# Mutational analysis of a nanobody interface with phosphopantetheine adenylyltransferase

A surface that mixes nonpolar and charged side chains poses a double problem: a binder must shield the greasy patches from water while leaving nearby charges solvated or paired. The site examined here, on phosphopantetheine adenylyltransferase from Pseudomonadota, presented such a mixture across helices, loops and strands. The binder was a nanobody (VHH). All structures and effects described were predicted, and none came from measurement.

Target sequence: MRKTGKTKALYAGSFDPITRGHLDIIGKALMTFDAVHVAIGTNVKKQRTFSVAEGQRLIMRSIVEQWPEALPTSDAMATGGLLFDGALEVGEFTNQSLIAYARKINATHIVRGLREASDFNEEFNLHGVAERIDASIPMVHFICATQFLHVSSSTAKELDAMGESIGWLVMPSVETAFAARRG

Starting nanobody: DVQLVESGGGLVQAGGSLRLSCAASGFTFSESTMYWGRQAPGKGREWVSGIVPYGGRTYYASSVKGRFTISRDNAKNTLYLQMNNLKPEDTALYYCATLIPEKNPVLRLKLYWGQGTQVTVSS

Structure prediction before any mutation:
Amino acid sequence: MRKTGKTKALYAGSFDPITRGHLDIIGKALMTFDAVHVAIGTNVKKQRTFSVAEGQRLIMRSIVEQWPEALPTSDAMATGGLLFDGALEVGEFTNQSLIAYARKINATHIVRGLREASDFNEEFNLHGVAERIDASIPMVHFICATQFLHVSSSTAKELDAMGESIGWLVMPSVETAFAARRG
Amino acid sequence: DVQLVESGGGLVQAGGSLRLSCAASGFTFSESTMYWGRQAPGKGREWVSGIVPYGGRTYYASSVKGRFTISRDNAKNTLYLQMNNLKPEDTALYYCATLIPEKNPVLRLKLYWGQGTQVTVSS
Repeated sequence: MRKTGKTKALYAGSFDPITRGHLDIIGKALMTFDAVHVAIGTNVKKQRTFSVAEGQRLIMRSIVEQWPEALPTSDAMATGGLLFDGALEVGEFTNQSLIAYARKINATHIVRGLREASDFNEEFNLHGVAERIDASIPMVHFICATQFLHVSSSTAKELDAMGESIGWLVMPSVETAFAARRG
Repeated sequence: DVQLVESGGGLVQAGGSLRLSCAASGFTFSESTMYWGRQAPGKGREWVSGIVPYGGRTYYASSVKGRFTISRDNAKNTLYLQMNNLKPEDTALYYCATLIPEKNPVLRLKLYWGQGTQVTVSS
């Protein structure tokens, strides 16, 4: 039985940078839940390519670039569209567990993505640990579209460092952000 | 402050053409997805067209596809809408709009739009 009231999904990751694979999962979450909270999770020892603030901006810009037509109805334009009525937030958390942050933002669900079968073992173990901590916040796994099988933040960083095109991996705002770093 | 100022509206006979302009300031135009919307008398606002910043990908409502063309000039911070083969049902106040990420305390999108420019198509 679904919980009463509005659902809110937490989708957390490093997003350094956000990729088209991440956007596929965000899209599925937006179609499934009443609200989606995308969050950069970090700790003090992890170096980032993009600062948390820049990463958050790039997440939001990428979402708008991916779904500009999310505004096309007359009701959406009058009210600012579904994305503006609190349906989409971008946050961050540092040095706290995923479950602790989910509680803090009143998430009803945690969203995870799977690209391929080898991801399943890691996600199965994560599910077991998360259930031990708080079974009242279920995890939902979306399988990423097959076309994004080879899409990752690491690949984007590696190819950019080699001077190769990354537009098939990331949205244009992220491409521009990488170019600005090289300049 | 974000400002969007439309111009180029007017009275035109059915079958005619108009070109609308939107001068933008107060935000980074070149990084922003831009939209045209319209509001016919006594009706709610409707989406007309959109254009993403990089690469120039464009979007159109089915009612205007093939007749209207959205474009942008990032050097001039200006958005355009070329409207061809105009019909009386295209009569509306036309406005440009954009989505700006704003943090308070989490990042959310805020919609801004201009005052609009009137387009009237006579039969």

Residues were numbered sequentially along each chain, not by an antibody scheme. At each step, a script made one or more mutations in the parent, meaning the best design up to that point.

## 1. L109R

The mutation L109R, in the binder's CDR3 loop, made predicted binding much weaker. The leucine had rested against target M60, V64 and F84, whereas the variant could not be placed reliably on the target. That nonpolar patch probably offered nothing to repay the cost of stripping water from a charged arginine.

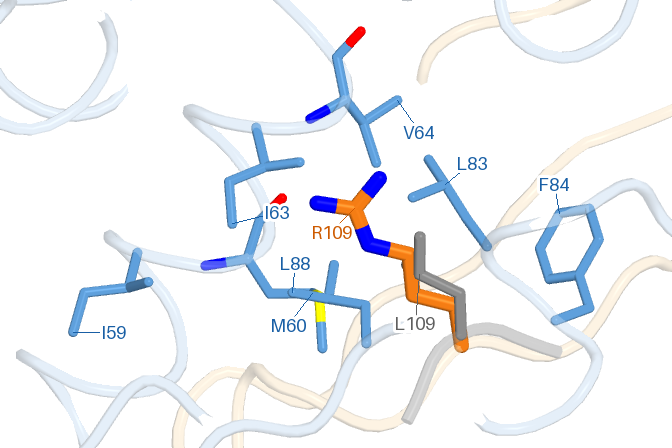
L109R laid onto the parent's pose, with the old side chain gray, the new one orange and target residues, including M60, V64 and F84, blue. Only one of the repeated predictions is pictured each time, with dashes for its possible hydrogen bonds; the discussion ignores those that don't recur across predictions.

## 2. T33K, A97I and L109Q

Combining T33K in CDR1 with A97I and L109Q in CDR3 greatly reduced predicted binding. Binder T33 had touched target V64, L109 had occupied the nonpolar patch, and A97 had made no consistent contact. No dependable pose emerged. Placing lysine and glutamine against hydrophobic surface was a plausible cause, although the mutations could not be judged separately.

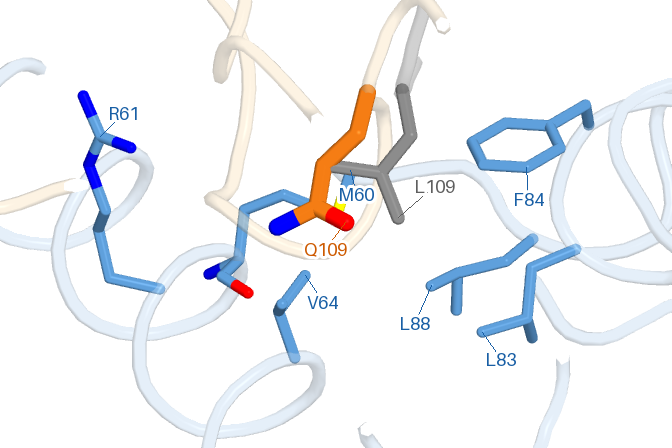
L109Q laid onto the parent's pose, near target M60, V64 and F84.

## 3. R108S

Predicted binding was far weaker with R108S in CDR3. The arginine had lain against target strand residue E89 and formed a salt bridge with it; with serine, the binder's position became uncertain. A short, neutral side chain presumably could replace neither the charge pairing nor the packing.

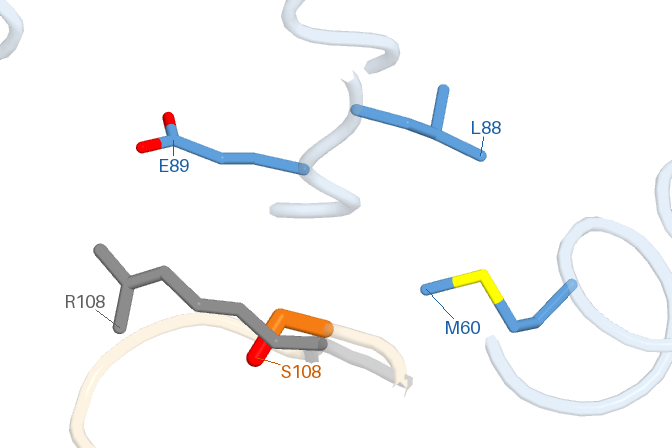
R108S with target M60, L88 and E89.

## 4. L107K

L107K, also in CDR3, sharply reduced predicted binding. The leucine had contacted target Q56, M60 and V90, and its backbone had hydrogen-bonded to that of V90. The variant adopted a different pose, in which lysine only grazed target Q56, V90, G91 and E92. This suggested that the backbone bond depended on a suitable side chain to seat the loop.

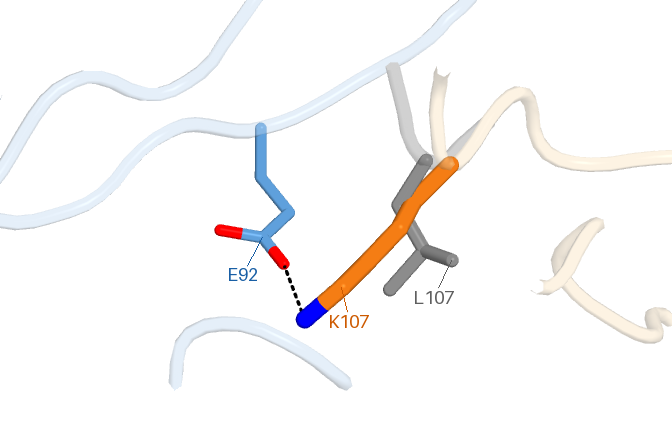
L107K near target E92, with the parent laid onto the new pose.

## 5. P101M

With P101M in CDR3, predicted binding improved, and the variant became the parent. Proline had touched only target M60, while methionine also reached R57 and R61 on the same helix. The longer, flexible side chain probably helped by covering the hydrocarbon portions of those arginines. Elsewhere, binder K103 gained a hydrogen bond to target Q56, and binder V52 lost contact with target E65.

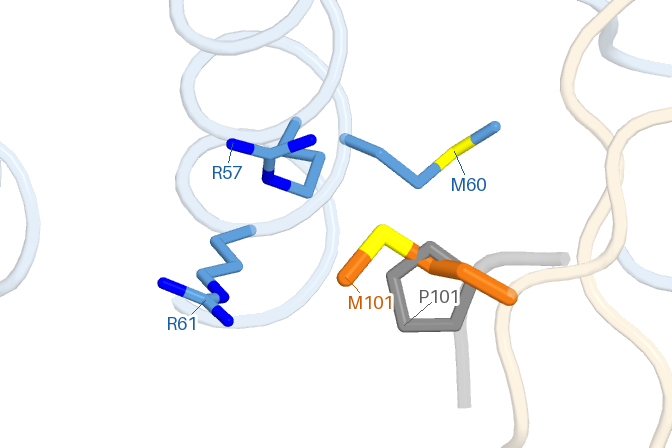
P101M with target R57, M60 and R61.

## 6. L109R

Applied to the new parent, L109R left predicted binding much weaker. The leucine had still been lying against target M60, V64 and F84, and its replacement again gave no trustworthy pose. The added contacts of binder M101 apparently could not offset a charge in this patch.

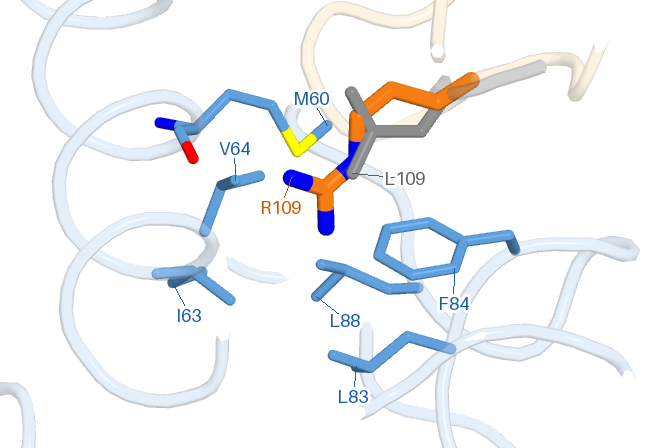
L109R superimposed on the parent's pose, beside target M60, I63, V64 and F84.

## 7. Y35L, V106W and L107G

Together, Y35L in CDR1 and V106W and L107G in CDR3 reduced predicted binding greatly. Binder Y35 had contacted target P68 and L71 and hydrogen-bonded to the P68 backbone. Binder V106 had rested on target E89, and L107 had linked target Q56 and M60 with V90. The variant had no reliable placement. Glycine may have loosened the loop, but the missing tyrosine hydroxyl or the bulk of tryptophan could also have contributed.

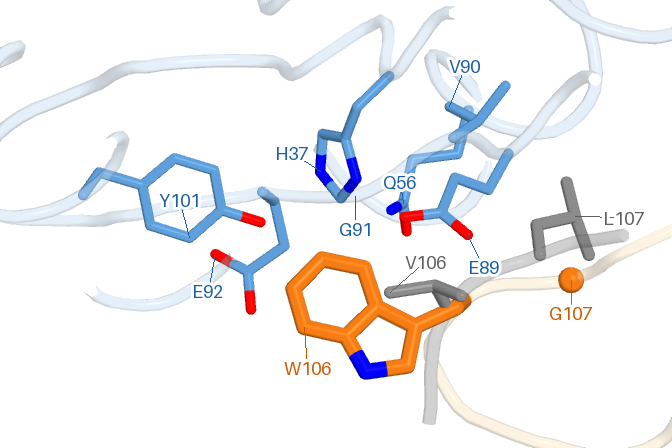
L107G and V106W laid onto the parent's pose, near target H37, Q56, E89 and V90.

## 8. T33A, Y54F and M101I

The combination of T33A, Y54F and M101I, one in each CDR, gave stronger predicted binding and was carried forward. Binder A33 only brushed target V64, against which threonine had packed. Binder F54 kept the tyrosine's contacts with target R61 and T176 and added S173, while I101 retained only target M60.

Other contacts rearranged. Binder V52 regained target E65, V106 reached target G91, L107 exchanged target M60 for target R57, and K103 lost its hydrogen bond. No single mutation could be credited, but methionine's wider reach was evidently dispensable in this setting.

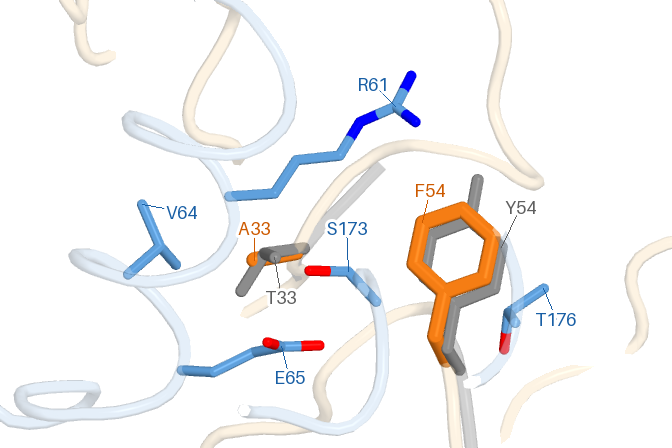
Y54F and T33A with target R61, V64, S173 and T176.

## 9. F54S

F54S in CDR2 produced a large reduction in predicted binding. The ring had spanned target R61, S173 and T176, whereas serine found no lasting partner. Binder V52 also lost target E65, and binder L99 lost target V64 and F84. An aromatic ring, whether tyrosine or phenylalanine, therefore seemed to steady the interface beyond its own contacts.

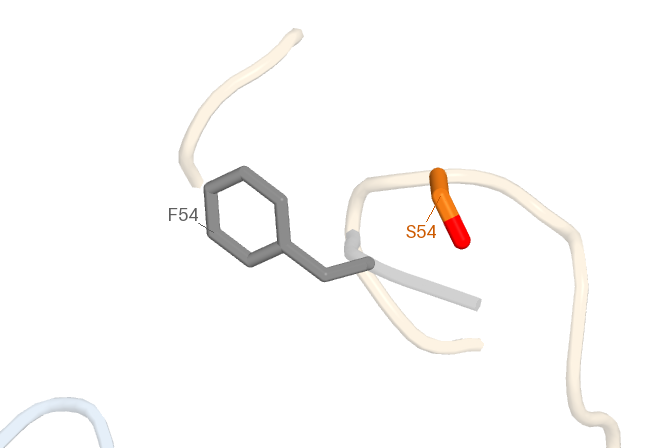
F54S with the parent laid onto the new pose and no target residue near enough to draw.

## 10. R57S, L107K and L111M

When the binder carried R57S in CDR2 with L107K and L111M in CDR3, predicted binding was far weaker. Binder R57 had hydrogen-bonded to the backbone of target E65, L107 had engaged target Q56, R57 and V90, and L111 had touched target P72. The variant's pose was unresolved. L107K had been damaging alone in step 4 and may have sufficed here, though effects of the other mutations could not be excluded.

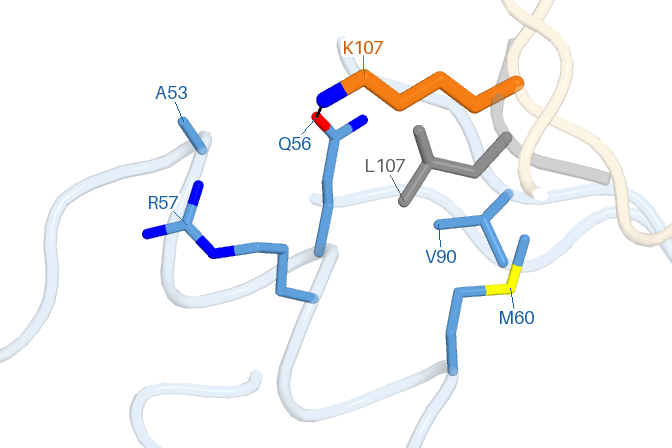
L107K with target Q56, R57, M60 and V90.

## 11. Y59A, R108S and L109V

Y59A in CDR2, together with R108S and L109V in CDR3, reduced predicted binding. In a shifted pose, binder S108 lacked the salt bridge to target E89, and V109 kept target M60 but not V64 or F84. Binder A59 touched target P68, as tyrosine had, and also E69.

Binder A33 and Y35 gained contacts with target V64 and A70, respectively, while F54 lost target S173 and T176 and L99 lost target V64. The losses appeared to outweigh the gains. Why the penalty was milder than for R108S alone, on an earlier parent, remained unclear.

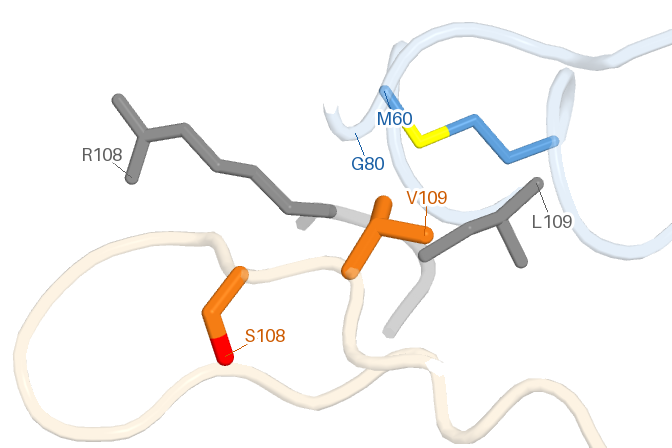
L109V and R108S near target M60 and G80, with the parent laid onto the new pose.

## 12. V52L

Predicted binding was stronger after V52L in CDR2, and this design became the parent. Leucine preserved valine's contact with target E65 and extended to P68, while binder Y59 gained target E69. The extra carbon probably filled space along the helix without adding a polar group that needed a partner.

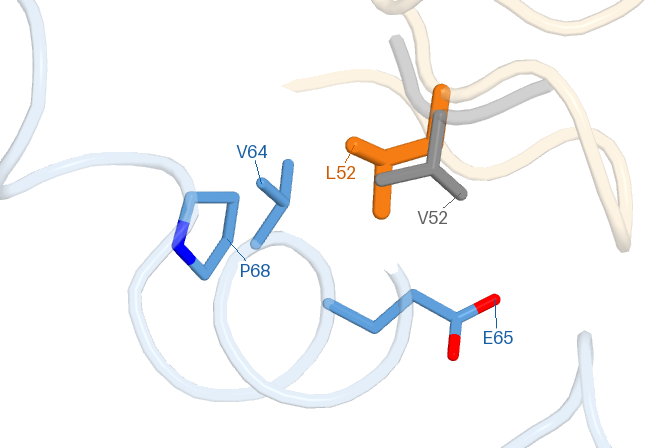
V52L with target V64, E65 and P68.

## 13. L99I

L99I in CDR3 left predicted binding essentially unchanged, so the parent was kept. Leucine had contacted target V64 and L71, and isoleucine retained only L71. Binder L111 gained target P72, while binder R57 lost its hydrogen bond to target E65. These differences may have balanced, or each may have mattered little.

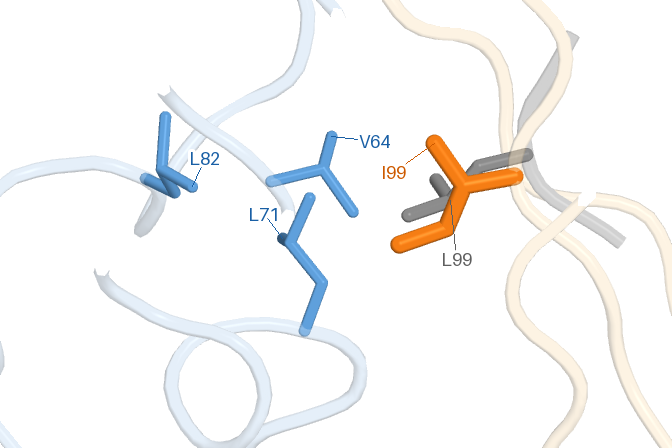
L99I with target V64, L71 and L82.

## 14. A33Y

The CDR1 mutation A33Y gave weaker predicted binding. Alanine had only skimmed target V64, whereas tyrosine pressed against both R61 and V64. However, binder E31 lost its packing with target R61, binder R57 its bond to target E65, and binder Y59 its contact with target E69, although L111 gained target P72. The large ring seemed to make its contacts at the expense of others.

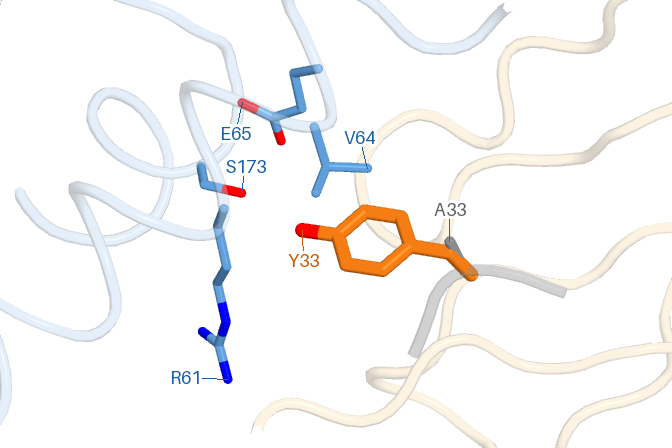
A33Y with target R61, V64, E65 and S173.

## 15. L52F

Predicted binding was reduced by L52F in CDR2. Phenylalanine kept the leucine's contacts with target E65 and P68 and added V64, while binder Y59 lost target E69. The contacts alone did not clearly explain the result. Since leucine outperformed both valine and phenylalanine, the space may have suited a side chain of intermediate size.

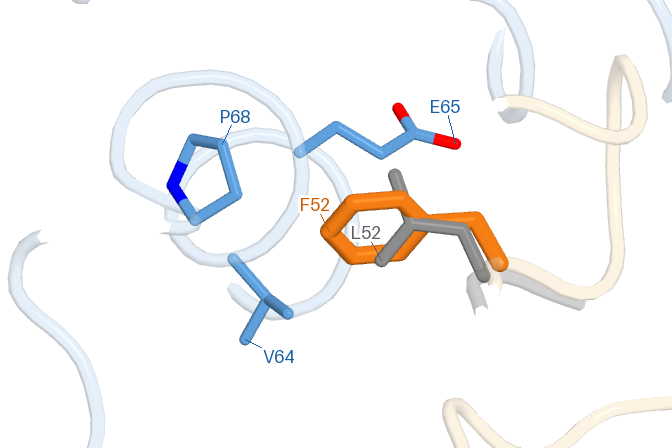
L52F with target V64, E65 and P68.

## 16. Y35R

With Y35R in CDR1, predicted binding was about the same, and the mutation was not retained. Tyrosine's contact with target P72 gave way to a hydrogen bond from arginine to the backbone of target P68, to which binder Y59 also bonded. Polar contacts plausibly compensated for the lost packing, since a backbone carbonyl can accept a hydrogen bond from arginine.

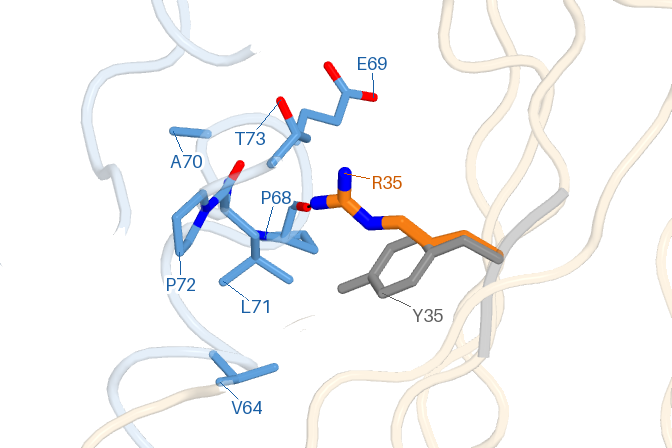
Y35R with target P68, E69, L71 and P72.

## 17. R57K

R57K in the binder's CDR2 made no appreciable difference to predicted binding, and the parent stood. Arginine had hydrogen-bonded to the backbone of target E65, whereas lysine kept the charge but made no persistent contact. The bond probably contributed little, consistent with its harmless loss in step 13.

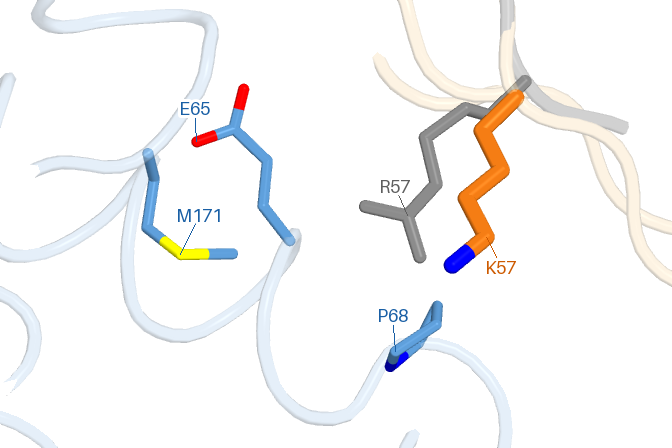
Binder R57K with target E65, P68 and M171.

## The final design and what the predictions favored

The best design came from step 12 and differed from the start by T33A, V52L, Y54F and P101I. Its predicted binding was much stronger than that of the starting nanobody, and its interface was modelled with confidence.

Final nanobody: DVQLVESGGGLVQAGGSLRLSCAASGFTFSESAMYWGRQAPGKGREWVSGILPFGGRTYYASSVKGRFTISRDNAKNTLYLQMNNLKPEDTALYYCATLIIEKNPVLRLKLYWGQGTQVTVSS

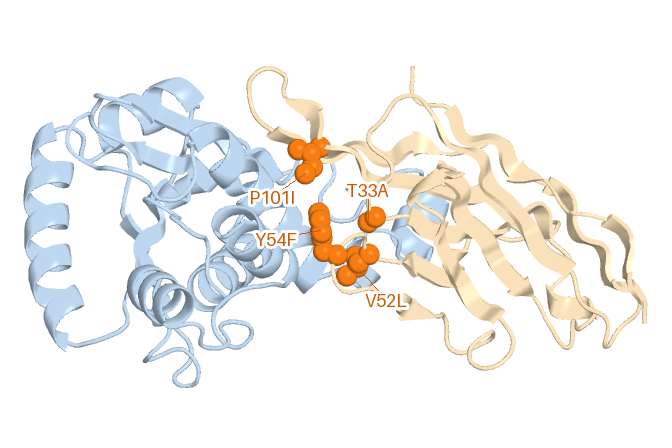
The whole final complex, with the target pale blue, the binder pale orange and side chains that differ from the start as orange spheres.

The predictions favored a CDR3 that joined nonpolar packing to a well-placed charge. Binder L109 covered target M60 and V64, L107 sat between the target's helix and strand while its backbone paired with target V90, and R108 formed a salt bridge with target E89. In CDR2, an aromatic ring at position 54 bridged target R61 and the helix bearing P172, S173 and T176.

Around this core, the preferred binder side chains were nonpolar and moderately sized: leucine at 52, methionine or isoleucine at 101, and leucine or isoleucine at 99, with a small residue at 33. Binder position 35 tolerated arginine and position 57 tolerated lysine. Framework residues R45, W47 and W113 also touched the target, and binder E31 paired with target R61, but their importance went untested.

On these predictions, the changes to avoid in the binder were positive charge at 107 or 109, serine in place of the ring at 54 or the arginine at 108, and bulky aromatics at 33 or 52, even where they touched more of the target.